Interface mutations in a minibinder against a Notoacmeibacter Tat pathway signal protein

The starting design is an 89-residue minibinder that lays its strands, loops and helix against a Tat pathway signal protein from Notoacmeibacter. All structures and binding outcomes described here are computed, not measured.

Starting design: MRIVELIDETPNVVRLLVEDDDGRRYRVRIQRLRSRRGRLYLLFTLYDPETGEEAPMVFALDDDGEFDEEEVAAAIERLLRRYERLYLR

Target, possibly one domain of the protein: MFRFLRPATAVLLALALTPAVAGNTLAAEASSSTQTVASATTGEPEGPALTLELNELRRDDGACRITFVAHNGLPSNLSALAYEMVLFGTDGGIERMTKFDFGPMPQGRTIVRRFNMPELDCAAVSRILINGVTRCQGAEPRTCEQALTTANRTGIVFGL

Modelled complex:
Amino acid sequence: MFRFLRPATAVLLALALTPAVAGNTLAAEASSSTQTVASATTGEPEGPALTLELNELRRDDGACRITFVAHNGLPSNLSALAYEMVLFGTDGGIERMTKFDFGPMPQGRTIVRRFNMPELDCAAVSRILINGVTRCQGAEPRTCEQALTTANRTGIVFGL
Amino acid sequence: MRIVELIDETPNVVRLLVEDDDGRRYRVRIQRLRSRRGRLYLLFTLYDPETGEEAPMVFALDDDGEFDEEEVAAAIERLLRRYERLYLR
């Protein structure tokens, strides 16, 4: 039996997770304009959006070079932007979990960032998961996840 | 949020029924994974039967290779907040 949960005496009570997950969010988030009926997250990227496109995975001498095209449509400059991403293998395992540091992202600009993943076979990657934001300087802390939209020009799954 | 029920457990997978503060219920699958480099991870996948959407999140394990109940709950809470933002607004 694989035990990554300890049998607990009052686990459910401890999980009363009073940590304020609650309802605060129902407030008027209905912020952005009409991205409307666009499916849950898609549609035209209207209003302030941070866009991250997975553009290419290319083999580079025993490594895999990953190219992103990023656009800062937020109303402010970002002095730092980074995400933790998980690269899944074709067998469903994890090939790599690492931070992708995009650096400064000037407002209104589109910038290309390339990352060389040593000792990684591009053909082994089946999905790139944006696991979380590790840096978001120049905006409210949650903005770099909440305003993030993704695009994909590759044959692998990419997104949150 | 609260864990309502342990649905099942196998050597590498735990499945839970969870409920948020609004009474919505989700299934959470927790998989223990080892990367090619030997590092241990937990892959949490939240499934909402009302929307049919899934949302994953990965957590690195330290040397002991386990989350306790408090860590599991914190992980699920973080994943649920992200899911709600992406799919329920």
């Amino acid at each position: 039996m694989f035990r990554f949960l300890r049998p607990a005496t009052a686990v459910l009570l401890a999980l009363a997770l009073t940590p304020a997950v609650a309802g605060n969010t129902l407030a008027a988030e209905a912020s952005s304009s009409t991205q409307t009926v666009a499916s849950a997250t898609t549609g035209e990227p209207e209003g302030p959006a941070l866009t991250l496109e997975l553009n290419e995975l290319r083999r580079d001498d025993g490594a895999c070079r990953i190219t992103f095209v990023a656009h800062n449509g937020l109303p402010s400059n970002l002095s730092a932007l980074a995400y933790e991403m998980v690269l899944f293998g074709t067998d469903g395992g994890i090939e790599r979990m690492t931070k992708f540091d995009f650096g400064p992202m000037p407002q209104g600009r589109t910038i290309v960032r390339r990352f060389n993943m040593p000792e990684l076979d591009c053909a082994a990657v089946s999905r790139i998961l944006i696991n979380g934001v590790t840096r978001c300087q120049g905006a409210e802390p949650r903005t770099c996840e909440q305003a993030l939209t993704t695009a994909n020009r590759t044959g692998i799954v990419f997104g949150l | 949020m609260r864990i309502v029920e342990l649905i099942d457990e196998t050597p590498n997978v735990v499945r839970l029924l969870v409920e948020d503060d609004d009474g919505r219920r989700y299934r959470v699958r927790i998989q223990r994974l080892r990367s090619r480099r030997g590092r241990l991870y937990l892959l949490f996948t939240l499934y909402d039967p009302e929307t049919g959407e899934e949302a994953p999140m990965v957590f690195a394990l330290d040397d002991d290779g386990e989350f306790d109940e408090e860590e599991v709950a914190a992980a699920i809470e973080r994943l649920l907040r992200r899911y709600e933002r992406l799919y329920l607004r």

Residues belong to the binder unless identified as the target's. Strand residues L33, S35, Y41, L43, P56 and V58 cover a hydrophobic patch formed by target V86, F88, I94, M97 and L129, and R36 makes a salt bridge with target E95 beside it. V14, I30, R32, E66 and F67 gather around target F4 in the N-terminal tail. From the helix, R82, R85 and L86 reach target E145, Q146 and L160, respectively. This design is the initial baseline, which is replaced only when a variant outranks it.

The first variant combines V58M and L86F. V58 sits against target V86, I94 and M97, and L86 rests on target L160. The predicted effect is a large impairment. M58 adds target F88 to its contacts and F86 adds target E145, but the binder shifts. The larger side chains may overfill sites that already fit, although neither can be blamed alone.

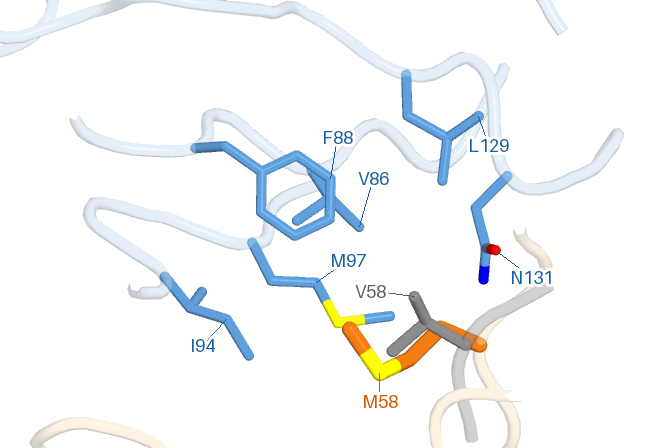
V58M with target V86, F88, I94, M97, L129 and N131, showing the old side chain in gray, the new one in orange and target residues in blue. Here and below, any dashes link polar atoms that lie close in one sampled model; a bond that most other predictions lack is treated as absent in the text.

R2Q, V14Q and E66P come next. R2 has no stable contact, V14 touches target F4, and E66 lies against target R3 and F4 while pairing with target R6. If tested, this variant should come out about level with the baseline. Q14 spans target F2, F4 and L5, whereas P66 keeps only target R3, so gains and losses along the tail may cancel.

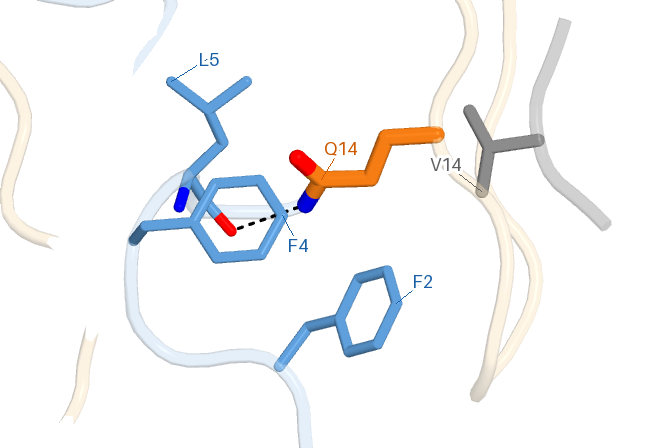
V14Q with target F2, F4 and L5.

D21I, R32W and R36H replace an aspartate with no steady partner, an arginine lying on target F2 and F4, and the arginine paired with target E95. This sequence is predicted to bind more loosely. W32 meets target L5, R6 and P7 instead, H36 exchanges the salt bridge for a hydrogen bond, and L43 leaves target F88. Either the rearranged tail contacts or the lost charge pair could be responsible.

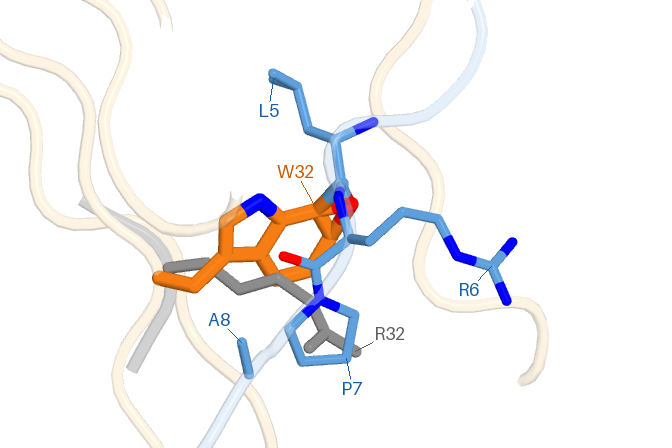
R32W with target L5, R6, P7 and A8, the old binder overlaid on the new pose.

In the S35A, R81M and L86M variant, the original S35 touches target I94, R81 has no regular contact, and L86 meets target L160. Binding is expected to be weaker than the baseline's. A35 only grazes target I94, M81 brushes target R142, and M86 stays on target L160. A poorer fit at position 35 or 86 is plausible.

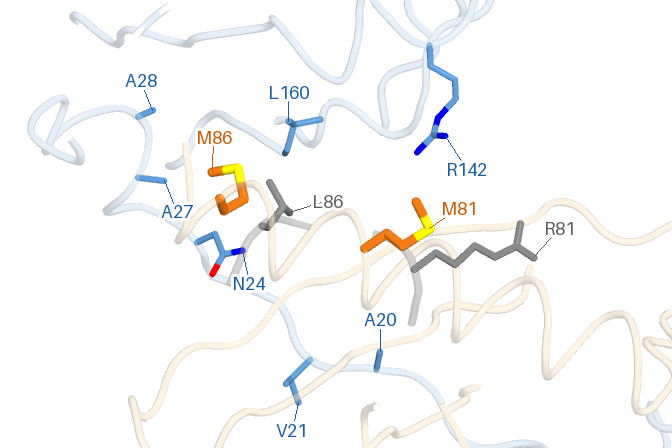
L86M and R81M with target residues including R142 and L160.

E9L and V58T alter a glutamate that skims the target's N-terminus and the valine on the hydrophobic patch, which also has a backbone hydrogen bond with target N131. Following these mutations, predicted binding is greatly reduced. T58 gives up the valine's contacts for a hydrogen bond to target R127, while L9 finds target V11. Threonine resembles valine in shape, so its polar hydroxyl may be what suits the patch poorly.

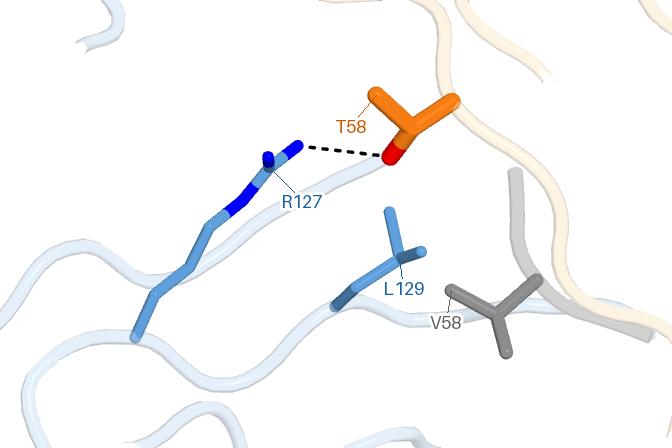
V58T with target R127 and L129, the old binder overlaid on the new pose.

E9F and T10N change the same lightly engaged glutamate and its neighbor, which has no lasting contact. The computed result is a probable wash. Neither new residue settles on the target, and E66 loses target F4, as it does in the preceding variant. Tolerance of a large hydrophobic residue at position 9 points to V58T as the likelier cause of that earlier drop.

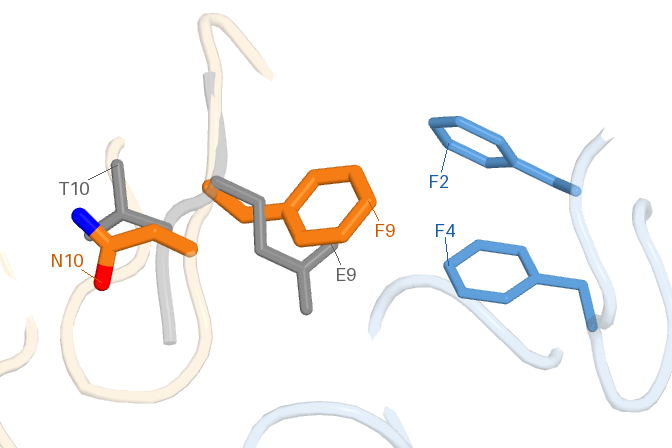
E9F and T10N with target F2 and F4, the old binder overlaid on the new pose.

S35I is paired with R82Y. S35 touches target I94, while R82 hydrogen-bonds to the backbone of target I130 and N131 and forms a salt bridge with target E145. In a test, this variant would be expected to fall far behind the baseline. Y82 merely leans on target E145, I35 and V58 lose target I94, and L43 loses target F88. Tyrosine cannot reproduce arginine's charged hydrogen-bonding network, which probably matters, though bulk at position 35 may contribute.

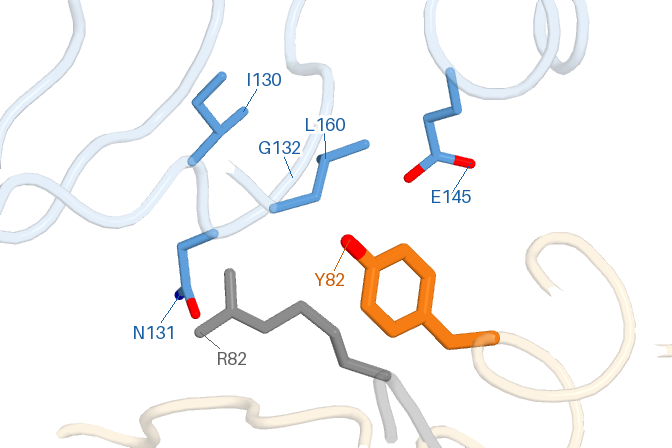
R82Y with target I130, N131, G132, E145 and L160.

R39E, P56R and F67M are introduced together. R39 has no stable partner, P56 rests on target L129, and F67 shares a backbone hydrogen bond with target F4. The sequence is predicted to bind more tightly and becomes the baseline, with all three mutations retained. R56 lies along target R127 and L129, and L16 and E69 gain target F4, which M67 only grazes. Some packing is lost, including V58 on target M97. The added contacts may outweigh both these losses and the repulsion between the arginines, but no mutation can take sole credit.

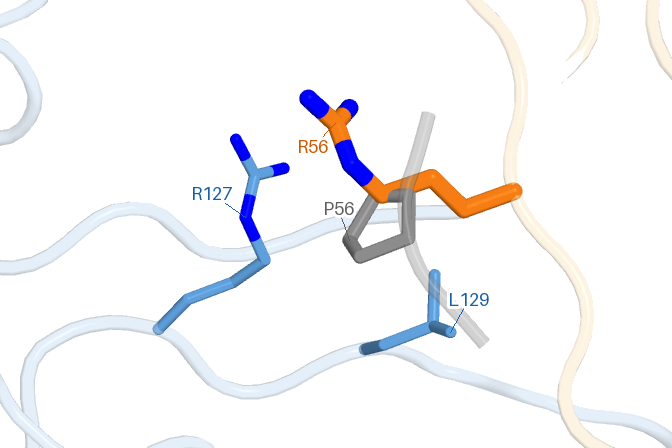
P56R with target R127 and L129.

On this baseline, E9G, Y41K and G65S replace a glutamate that brushes the target's tail, a tyrosine on target I94 and M97, and a glycine without steady contact. Modelled binding is roughly on par with the baseline. K41 keeps both partners, presumably through the hydrocarbon part of its side chain. S35 and R36 gain contact with target I94, while V14 loses target F4.

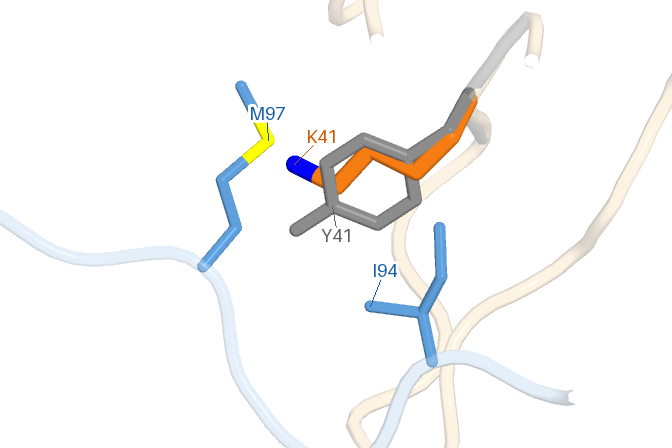
Y41K with target I94 and M97, the old binder overlaid on the new pose.

P11G and R36F remove a proline that lightly meets target L5 and the arginine bridged to target E95. With these changes, computed binding is reduced. F36 hardly reaches target E95, and L16 and E69 leave target F4. Together with the R36H variant, this suggests that positive charge at position 36 is useful, although both variants carry other mutations.

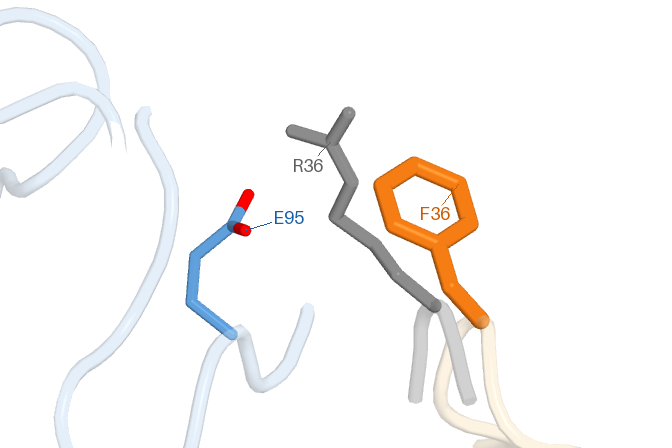
R36F with target E95, the old binder overlaid on the new pose.

Another variant carries E9A, R56M and E66Y. In the baseline, E9 skims the target's tail, R56 contacts target R127 and L129, and E66 pairs with target R3. The prediction is little net change. M56 sits on target F88 and L129, and Y66 on target L5. Relief of charge repulsion may be offset by loss of the salt bridge and of the contacts that L16 and E69 make with target F4.

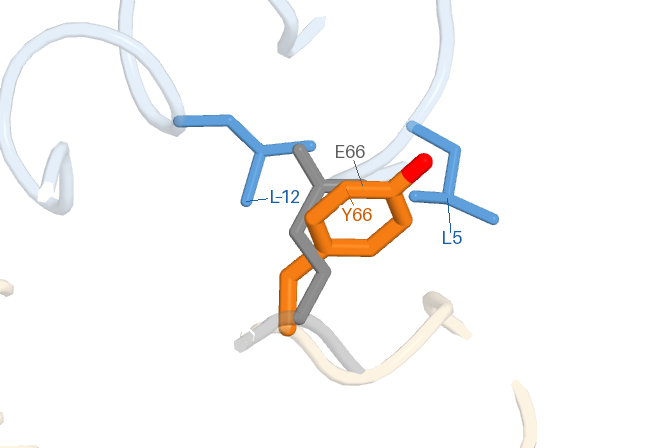
E66Y with target L5 and L12, the old binder overlaid on the new pose.

D68T and R85H affect a loop aspartate with no regular contact and a helix arginine lying against target E145 and Q146. If tested, the variant is expected to come out ahead, and both mutations enter the baseline. H85 stays against target Q146 and adds a hydrogen bond to its backbone, while T68 brushes target R6. L16 loses target F4, and E66 switches its salt bridge from target R3 to target R6. The new hydrogen bond may seat the helix better, but its effect cannot be separated from the loop change.

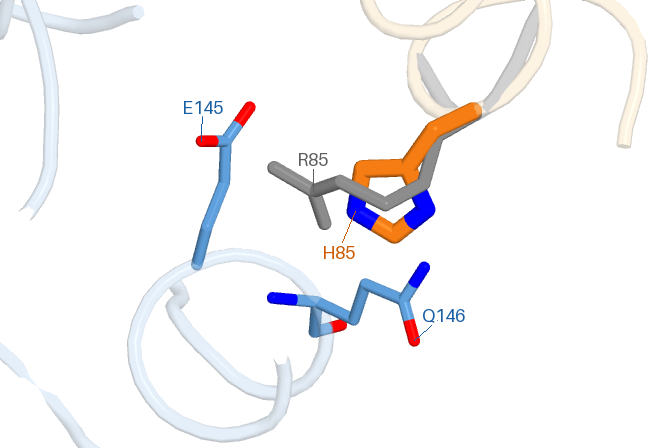
R85H with target E145 and Q146, the old binder overlaid on the new pose.

P11E and Y41H replace a proline now grazing target F4 and the tyrosine on target I94 and M97. The sequence binds with essentially unchanged predicted tightness. The pose holds and both new residues keep the old contacts, suggesting that a smaller ring covers this part of the patch adequately.

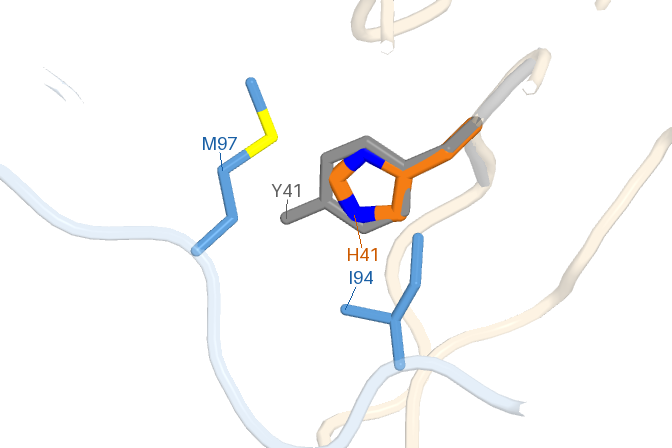
Y41H with target I94 and M97, the old binder overlaid on the new pose.

N12A, L42F and E66V all lie near target F4. N12 brushes it, L42 and E66 press against it, and E66 also pairs with target R6. This variant is expected to show weaker binding than the baseline. None of the new residues holds a steady target contact. Because other variants replace E66 without a net penalty, crowding by F42 or the combined loss around the tail is a likelier cause than the missing salt bridge alone.

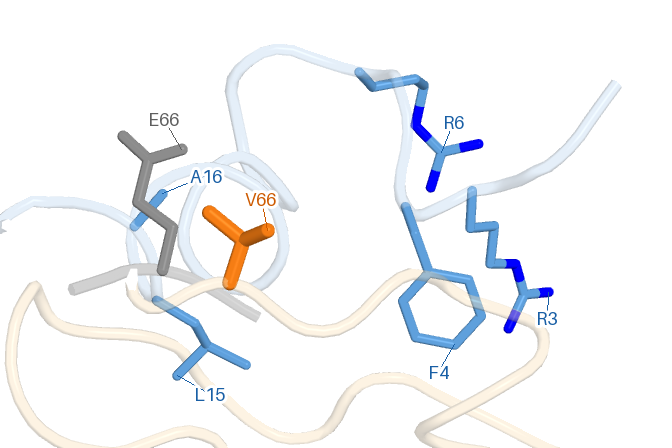
E66V with target residues including R3, F4 and R6.

R37K and E53K change an arginine lying against the like-charged target R96 and a glutamate with no stable partner. After these mutations, modelled binding is about the same. Neither lysine engages the target consistently, so the contact with target R96 seems to be worth little on balance.

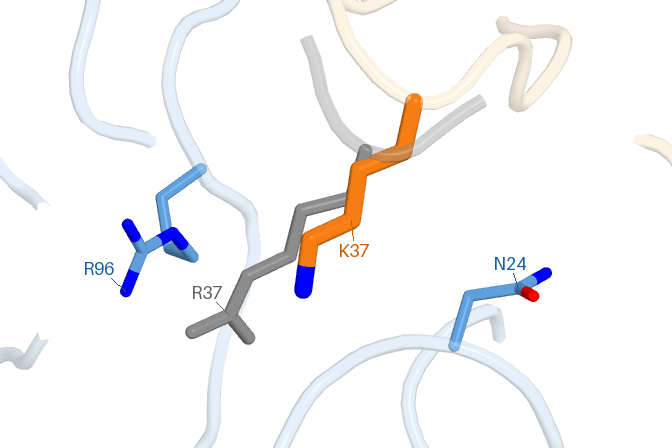
R37K with target N24 and R96.

I30V, Y41H and E66Q alter an isoleucine on target F4, the tyrosine on target I94 and M97, and the glutamate that touches target F4 and pairs with target R6. The prediction places this variant about level with the baseline. H41 keeps its partners, but V30 only skims target F4 and Q66 only skims target R3. The contacts do not explain why these losses cost so little.

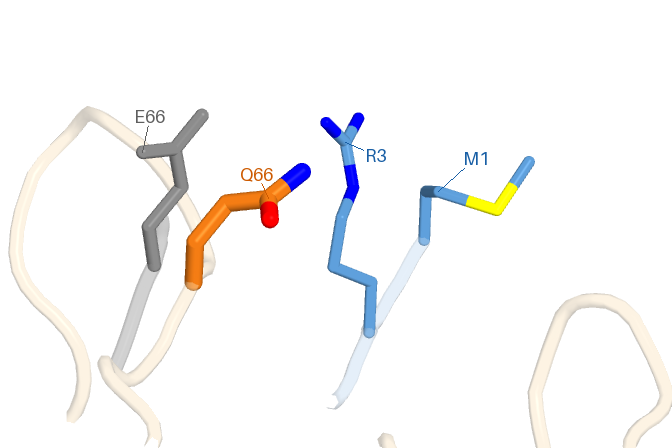
E66Q with target M1 and R3, the old binder overlaid on the new pose.

The best design overall carries R39E, P56R, F67M, D68T and R85H. It is predicted to bind better than the starting design, and its interface is modelled with confidence.

Final design: MRIVELIDETPNVVRLLVEDDDGRRYRVRIQRLRSRRGELYLLFTLYDPETGEEARMVFALDDDGEMTEEEVAAAIERLLRRYEHLYLR

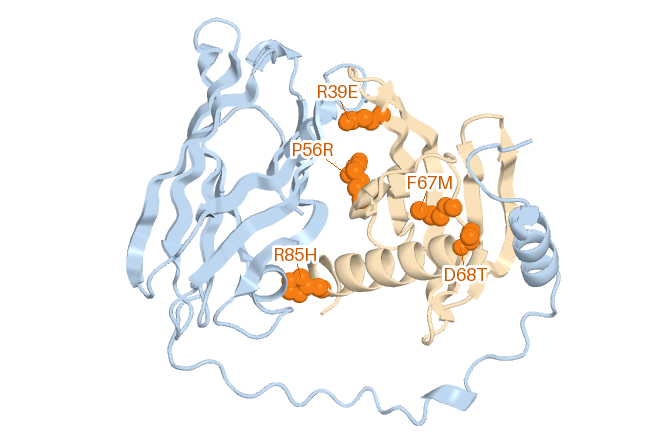
The final complex, with the target in pale blue, the binder in pale orange and side chains that differ from the start as orange spheres.

The predictions favor a binder that covers the target's hydrophobic patch and makes polar contacts around it, though every preference is inferred from mutations made in groups. The clearest are a compact nonpolar valine at position 58, against target V86 and I94, and an arginine at 82 that links target E145 to the backbone of target I130 and N131. Arginine at 36 opposite target E95, serine at 35 and leucine at 86 also appear preferable to the replacements tried. Target F4 is best kept among aliphatic side chains such as V14, I30 and especially L42. The predicted gains come with a long side chain at 56, methionine at 67, threonine at 68 and a hydrogen-bonding histidine at 85, along with a glutamate at 39 that makes no steady contact.

Positions 9, 37, 41 and 66 tolerate some variation. The predictions argue against added bulk or polarity at 58, aromatic residues in place of R36 or R82, and the removal of several contacts around target F4 at once.